Interviewer: The target is a thioredoxin-like fold domain-containing protein from bacterial candidate phyla, possibly just one domain of it, and the binder is a 71-residue minibinder.

Target: MILKIFISPNCPNCPPAKELGKKLEYEKADKINVEWYDITEVDGMAEGAFYSIQATPSFVLINESGQEIKSWRGETPTPDEIFEKAR

Starting binder: SALERELKREEKRHKRKIKKKIEKLLPEMGIKASEGGLAFLRSPEGVEIMRAADPFRADMQARLDAAAAQQ

Co-folded model of the target and the binder:
């Protein structure tokens, strides 16, 4: 799985998102790959436009096939929400 | 799979087109990315780019869903 994390430098709600992404990279690297996108850079803006991102922090969860499974827009999920089995 | 690789190539091409559009629009709008990233994404110009991307993402998911159902 890939977790795309969209942040910006002057984002008041981003500190918890940064902590979550770092924790996942440290503890769950064998289960999930974290990708960081700064929406104040053109590459991050392009990715954000592709996934319709209009708030930070935002998260997009992609499965092994490349499909979007879940997203959290303007909020930070819990680890349980990220790894919750889809029904 | 061959479908997954093809879709990844199409996705990469679409994102490159989006990046080129952004690179042209920012100076025309008088916006620097470092100062106006969210403002751009929320602007009519940003929304138009998103509206073009939405059907592409939906088609990718439908094609993957259809392939999975055939297994």
């Amino acid at each position: 799985m890939i977790l795309k994390i969209f942040i910006s430098p002057n984002c008041p709600n981003c500190p918890p998102a940064k902590e979550l992404g770092k924790k996942l990279e440290y503890e769950k690297a064998d289960k999930i790959n974290v990708e960081w996108y700064d929406i104040t850079e053109v590459d991050g803006m392009a990715e954000g436009a592709f996934y319709s991102i209009q708030a930070t922090p935002s998260f997009v969860l992609i499965n092994e096939s490349g499909q979007e499974i879940k997203s959290w827009r303007g909020e930070t999920p819990t680890p349980d929400e990220i790894f919750e089995k889809a029904r | 799979s061959a479908l997954e690789r093809e879709l990844k190539r199409e996705e990469k091409r679409h994102k490159r087109k989006i990046k080129k559009k952004i690179e042209k629009l920012l100076p025309e709008m008088g916006i620097k990315a470092s100062e106006g990233g969210l403002a751009f994404l929320r602007s009519p110009e940003g929304v138009e780019i998103m509206r073009a991307a939405d059907p592409f993402r939906a088609d990718m998911q439908a094609r993957l869903d259809a392939a999975a159902a055939q297994q």

Where is the site?

Designer: It centres on a target helix bearing Val42, Met45, Ala46, Ala49 and Phe50, with loops around Gln54 and Gln67 alongside. Every structure and binding outcome discussed here is computed rather than measured. Each mutant is made from and compared with the template, the best design so far.

Interviewer: What does I49F+Q61M do?

Designer: In binder helix 3, Ile49 grazes target Ala49, and Gln61 grazes target Gln67 and Glu68. Predicted affinity falls. The methionine rests against Gln67, but binder Arg57 loses its salt bridge to Glu68, which may be the cost.

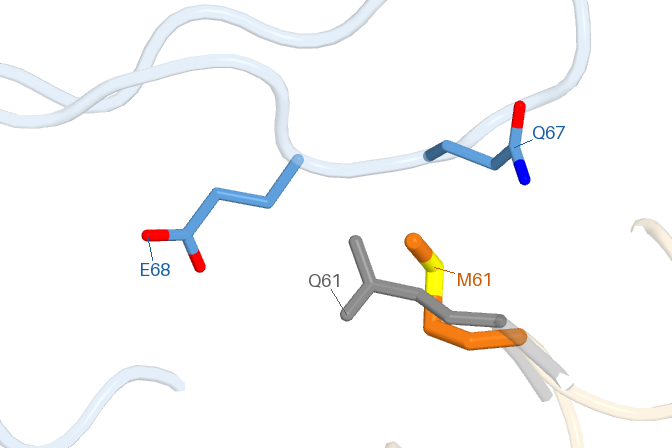
Q61M near target Gln67 and Glu68, with the old side chain gray, the new one orange and target residues blue. Each close-up shows one of several predicted models, with close polar atoms joined by dashes; only those that persist from model to model count as bonds in the text.

Interviewer: And M50I+D54E, on the same helix?

Designer: Met50 lies against target Ala49, Ser52 and Gln54, and Asp54 hydrogen-bonds to that serine. Predicted affinity rises, making this the template. Isoleucine keeps methionine's partners, glutamate only brushes Ser52, and binder Leu64 reaches target Gly66. Neither replacement can be credited alone.

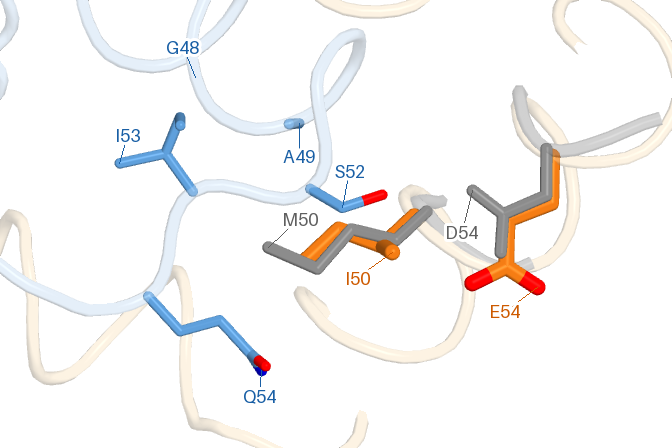
M50I+D54E beside target Ala49, Ser52 and Gln54.

Interviewer: What about K12R+E35T+Q61N+Q70N?

Designer: Only Gln61 has steady contact, now hydrogen-bonding to the backbone of target Glu68. This mutant becomes the template, as predicted affinity rises. Binder Asn61 leans on target Gln67 instead, and the Gly66 contact disappears. The contacts don't explain the gain.

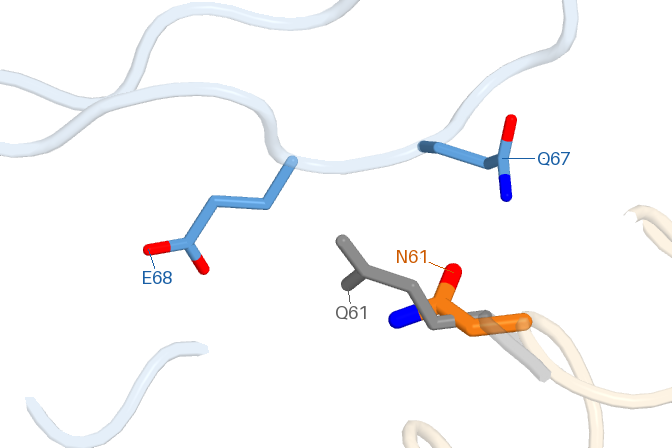
Q61N with target Gln67 and Glu68.

Interviewer: How does I50F+L64M fare?

Designer: Ile50 touches target Ala49, Ser52 and Gln54, while Leu64, further along helix 3, meets target Ser65 and Gln67. Predicted affinity falls. Methionine keeps leucine's partners, but phenylalanine contacts target Tyr51 and Ser52, and binder Leu41 loses its backbone hydrogen bond to Gln54. The ring may be too bulky here.

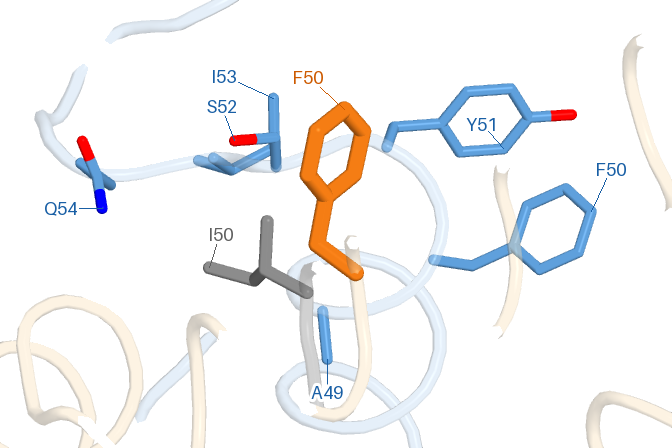
I50F among target Ala49, Tyr51, Ser52 and Gln54.

Interviewer: And I31L+A66E?

Designer: Neither Ile31, in a loop, nor Ala66, in helix 3, steadily touches the target. Predicted affinity is about unchanged, and the template stays. The new side chains make no lasting contact either, probably why they matter little.

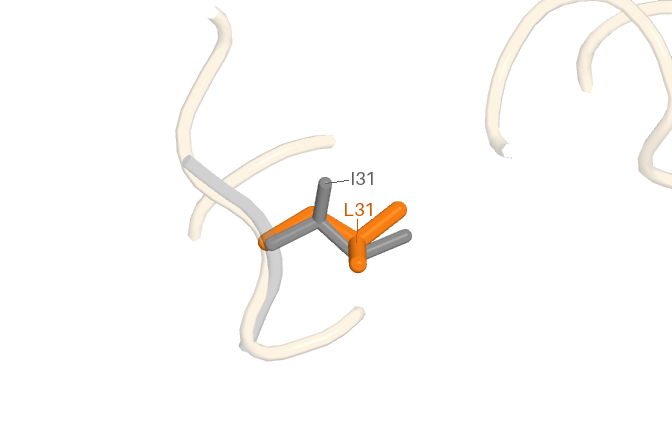
I31L, with no target residue near enough to draw.

Interviewer: What happens with I18M+I22H?

Designer: Both sit in helix 1, Ile18 against target Ala46 and Phe50, Ile22 against target Val42, Met45 and Ala46. Predicted affinity falls sharply. Methionine adds target Ala49, while histidine hydrogen-bonds to the Ala46 backbone but loses Val42. A polar ring probably suits this greasy patch poorly, though the methionine may share the blame.

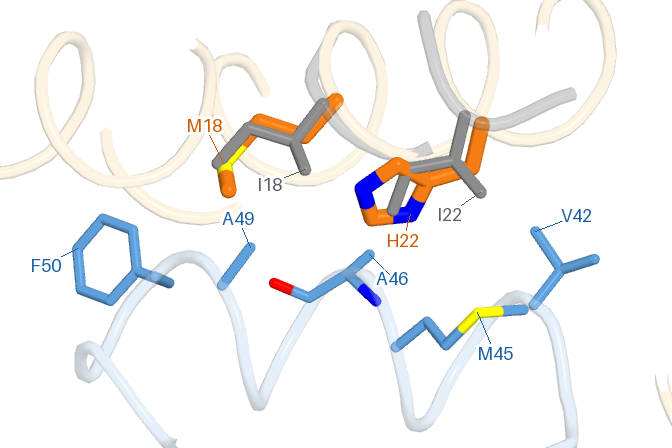
I18M+I22H facing target Val42, Met45, Ala46, Ala49 and Phe50.

Interviewer: And L26N+I50T?

Designer: Leu26, in helix 1, covers target Met45, and Ile50 spans target Ala49, Ser52 and Gln54. There is a large fall in predicted affinity. Asparagine merely skims target Val42, and threonine retains only Ser52. Both are polar, so lost hydrophobic packing is the likely cause.

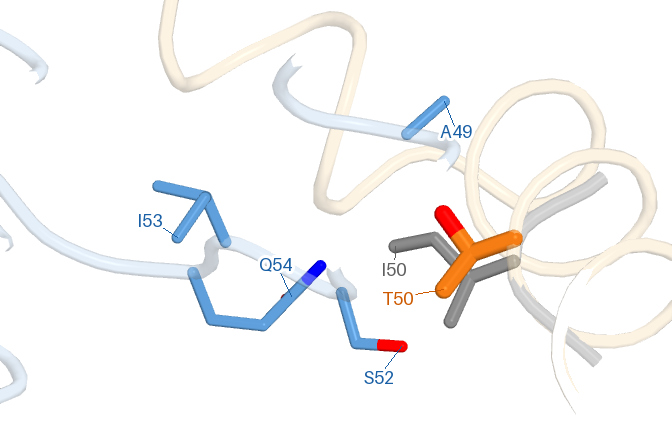
I50T beside target Ala49, Ser52 and Gln54.

Interviewer: What of E4P+K15E+R42H+E54I?

Designer: In helix 1, Glu4 hydrogen-bonds to target Ser65, and Lys15 forms a salt bridge with target Glu47, near target Lys4. Arg42, in helix 2, bonds to the target's Gln54 backbone, and Glu54 grazes target Ser52. Predicted affinity holds about level, so the template stands. Proline loses the serine bond, histidine keeps the backbone bond, and isoleucine remains marginal. Binder Glu15 now faces a like charge in Glu47, perhaps offset by relief of the repulsion from Lys4.

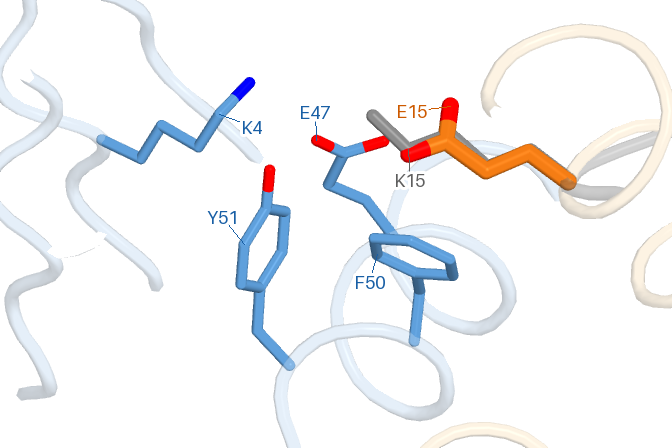
K15E with target Lys4, Glu47, Phe50 and Tyr51.

Interviewer: And E4M+I50E?

Designer: Glu4 bonds to target Ser65, and Ile50 rests on target Ala49, Ser52 and Gln54. With predicted affinity essentially unmoved, neither replacement is kept. Methionine still touches Ser65. Glutamate lies along Ala49 and Ser52 and hydrogen-bonds to Gln54, suggesting that a polar group is tolerated there on a long enough stem.

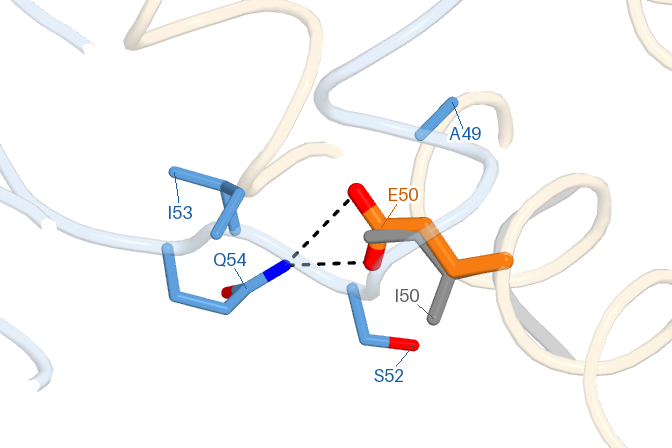
I50E near target Ala49, Ser52 and Gln54.

Interviewer: What does E4Y+R42K give?

Designer: Glu4 hydrogen-bonds to target Ser65, and Arg42 to the backbone of target Gln54. Here predicted affinity falls. Tyrosine touches target Ser65 and Gly66, and lysine touches Gln54, but both bonds are gone. Since other mutants lose the serine bond without evident cost, I suspect the lysine or the tyrosine's bulk.

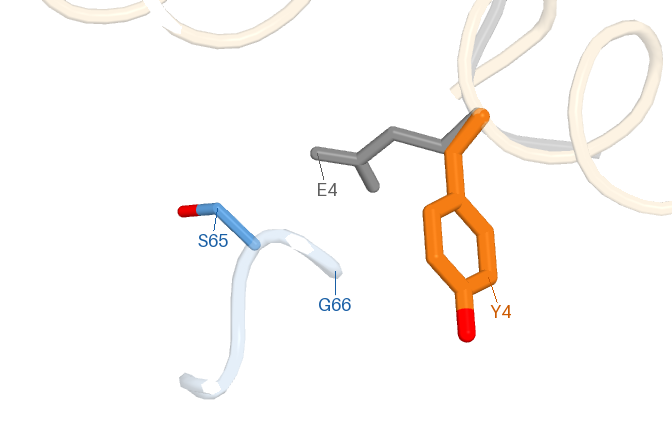
E4Y beside target Ser65 and Gly66.

Interviewer: How about I22M+I50E?

Designer: Ile22 covers target Val42, Met45 and Ala46, and Ile50 meets target Ala49, Ser52 and Gln54. The predicted affinity falls. Glutamate again bonds to Gln54, while both the methionine and binder Glu23 lose Val42. Because I50E is tolerated alongside E4M, I22M is the likelier cause.

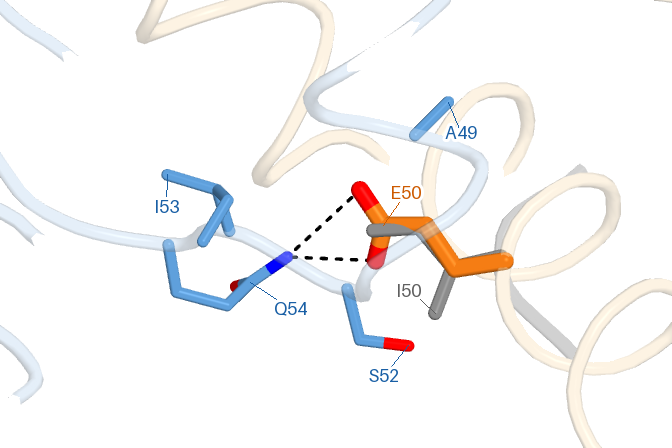
I50E with target Ala49, Ser52, Ile53 and Gln54.

Interviewer: And I22V+A33I?

Designer: Ile22 has those same partners, and Ala33, in a binder loop, skims the target around Thr40. Predicted affinity falls for this pair. The new isoleucine settles on Thr40, but valine, a carbon shorter than the residue it replaces, no longer reaches target Ala46. Position 22 seems to need isoleucine's reach and shape.

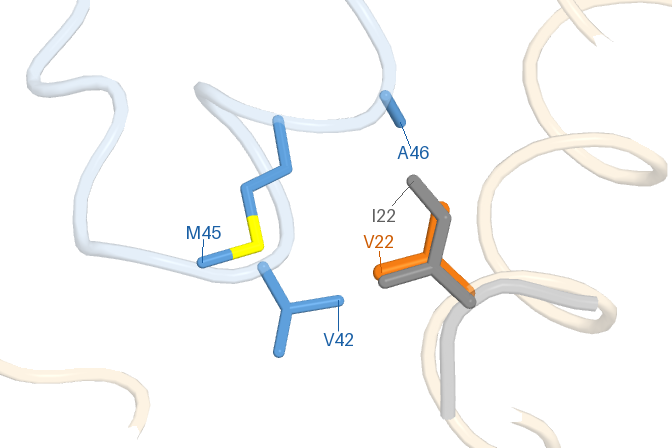
I22V facing target Val42, Met45 and Ala46.

Interviewer: What about L41K+R42A+E54D+D65M?

Designer: In helix 2, Leu41 touches target Ala49, and both it and Arg42 hydrogen-bond with target Gln54. In helix 3, Glu54 brushes target Ser52, and Asp65 bonds to target Gln67. Predicted affinity falls steeply. Lysine bonds to the target's Ile53 backbone, alanine loses contact, aspartate bonds to Ser52, and methionine hardly reaches Gln67. Binder Leu38 also loses its packing, so a loosened helix 2 is a plausible cause.

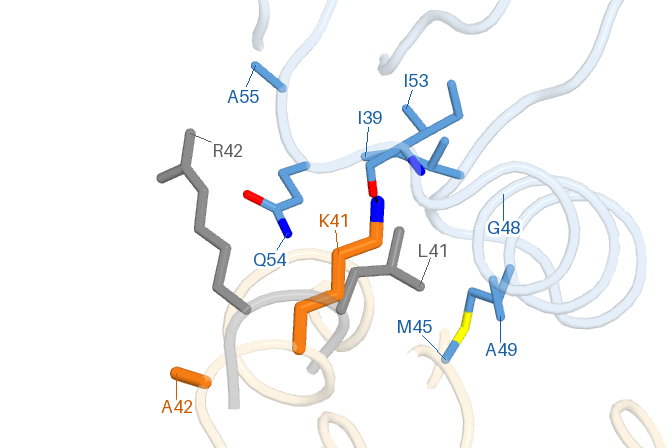
L41K+R42A near target Ile39, Ala49, Ile53 and Gln54.

Interviewer: And E54D+N61D?

Designer: Glu54 lightly touches target Ser52, and Asn61 rests on target Gln67. Predicted affinity stays much the same, as does the choice of template. Binder Asp54 gains the serine hydrogen bond, while Asp61 only grazes the glutamine. These effects may be small, or may cancel.

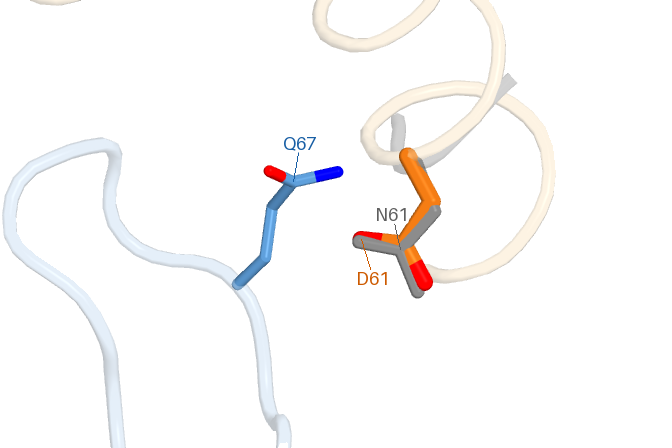
N61D beside target Gln67.

Interviewer: How does I18L+K19E+L38N+R57E come out?

Designer: Ile18 touches target Ala46 and Phe50, and Leu38, in helix 2, covers target Ile39, Gln54 and Ala55. Lys19 forms a salt bridge with target Asp43. Arg57, in helix 3, forms one with target Glu68 and hydrogen-bonds to the target's Ser52 and Phe50 backbone. Predicted affinity falls a long way. The new leucine keeps its predecessor's partners, but asparagine holds only Ile39, and those bridges and bonds vanish. Placing glutamates beside the target's acids probably adds repulsion to these losses.

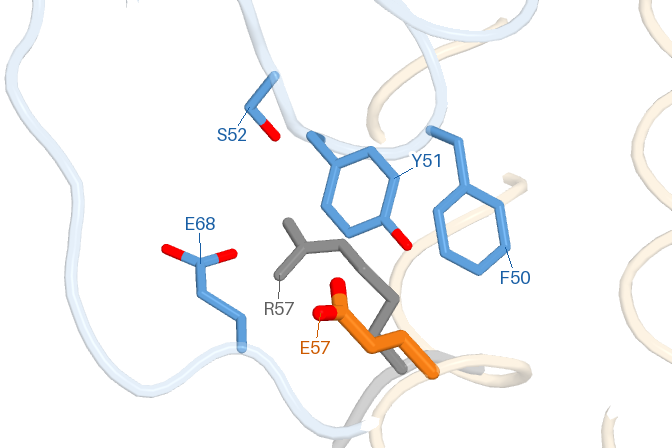
R57E with target Phe50, Tyr51, Ser52 and Glu68.

Interviewer: And A33P+L38F?

Designer: Ala33 lightly contacts the target between Ile39 and Met45, and Leu38 sits on target Ile39, Gln54 and Ala55. The fall in predicted affinity is large. Proline grazes target Thr40 and Met45, while phenylalanine keeps leucine's partners and adds target Thr56. Contacts alone don't account for it, though the ring may crowd the site or proline may strain the loop.

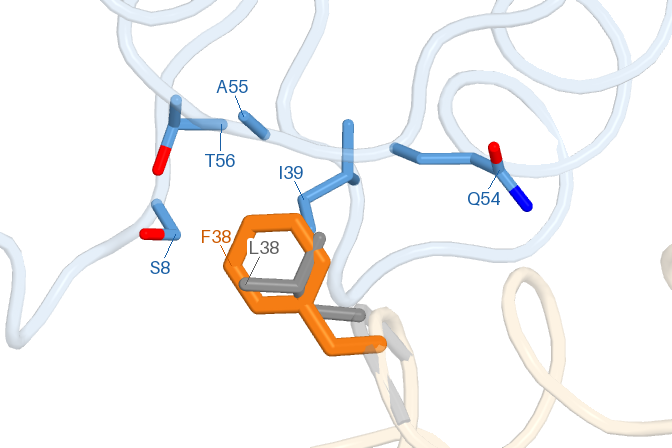
L38F among target Ile39, Gln54, Ala55 and Thr56.

Interviewer: What happens with K19R+F40Y+V47Y+N61Q?

Designer: Lys19 pairs with target Asp43, and Phe40, in helix 2, lies on target Met45. In helix 3, Val47 skims target Gln54, and Asn61 touches target Gln67. Predicted affinity falls heavily. Arginine and glutamine preserve their contacts, but the tyrosines make little or none. Binder Leu41 also loses its backbone bond, and binder Arg57 its salt bridge. The tyrosines may disturb how the helices sit.

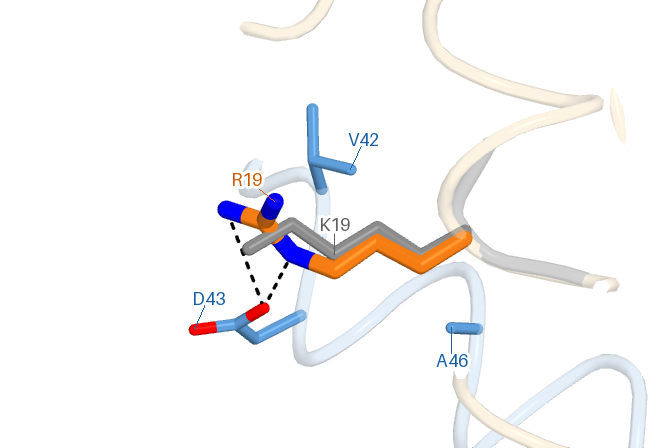
K19R near target Val42, Asp43 and Ala46.

Interviewer: And I50M+P55A?

Designer: Ile50 contacts target Ala49, Ser52 and Gln54, whereas Pro55, within helix 3, has no steady target partner. Predicted affinity rises, and this becomes the template. The restored methionine touches the same residues, and alanine stays off the interface. Removing proline may steady the helix, or methionine may fit better in this setting; the pair doesn't separate them.

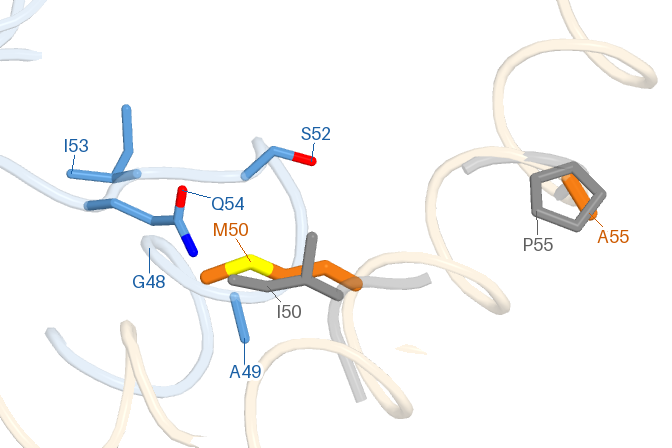
I50M+P55A with target Ala49, Ser52 and Gln54.

Interviewer: What about L38V+F40I+A53P+M60F?

Designer: Leu38 covers target Ile39, Gln54 and Ala55, and Phe40 meets target Met45. In helix 3, Ala53 touches target Phe50, and Met60 brushes target Gly66. Predicted affinity falls. Valine keeps only Ile39 and isoleucine scarcely reaches Met45, while proline retains Phe50 and phenylalanine rests on target Gly66 and Gln67. Thinner packing from helix 2, or proline within a helix, may outweigh that gain.

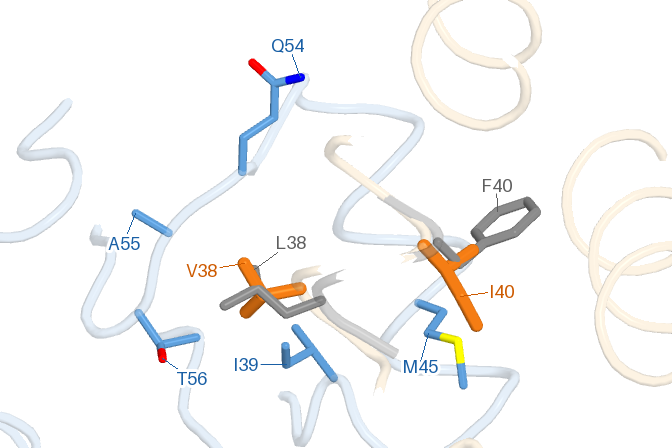
L38V+F40I beside target Ile39, Met45, Gln54 and Ala55.

Interviewer: Which design is best overall?

Designer: The current template, which is the starting binder with K12R+E35T+D54E+P55A+Q61N+Q70N. Its predicted affinity is far above the start's, and its interface is modelled with confidence.

Final binder: SALERELKREERRHKRKIKKKIEKLLPEMGIKASTGGLAFLRSPEGVEIMRAAEAFRADMNARLDAAAANQ

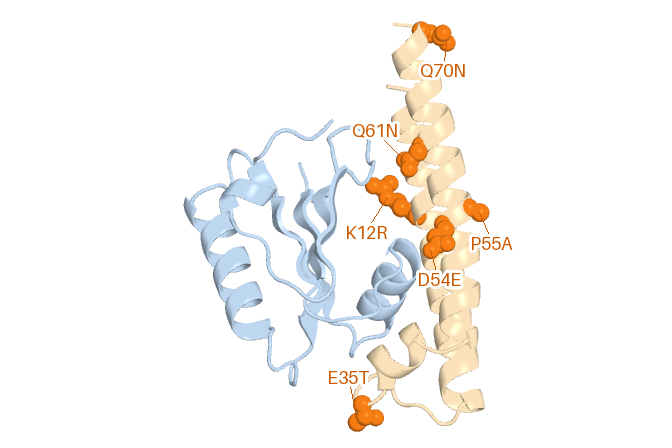
The final complex, with the target pale blue, the binder pale orange and side chains that differ from the start as orange spheres.

Interviewer: So what does this target want from a binder?

Designer: The predictions favor closely fitted hydrophobic side chains over the target's helix. Binder Ile22 covers target Val42, Met45 and Ala46, binder Leu26 and Phe40 meet target Met45, and binder Ile18, Ala53 and Phe56 gather around target Phe50. Binder Leu38, Leu41 and Met50 extend that cover toward target Ile39 and Gln54, with isoleucine or glutamate also apparently tolerated at position 50.

Around this core, they favor positive charges at binder Lys19 and Arg57, facing target Asp43 and Glu68, and a hydrogen bond from binder Arg42 to the target's Gln54 backbone. Binder positions 4, 15 and 54 seem more forgiving. The retained replacements all lie at the edge of the interface or away from it.

Because the replacements come in groups, individual blame is an inference. Still, the predictions favor avoiding short polar residues in the core, changes of size or shape at binder positions 22 and 38, an aromatic ring at 50, and acids at 19 and 57.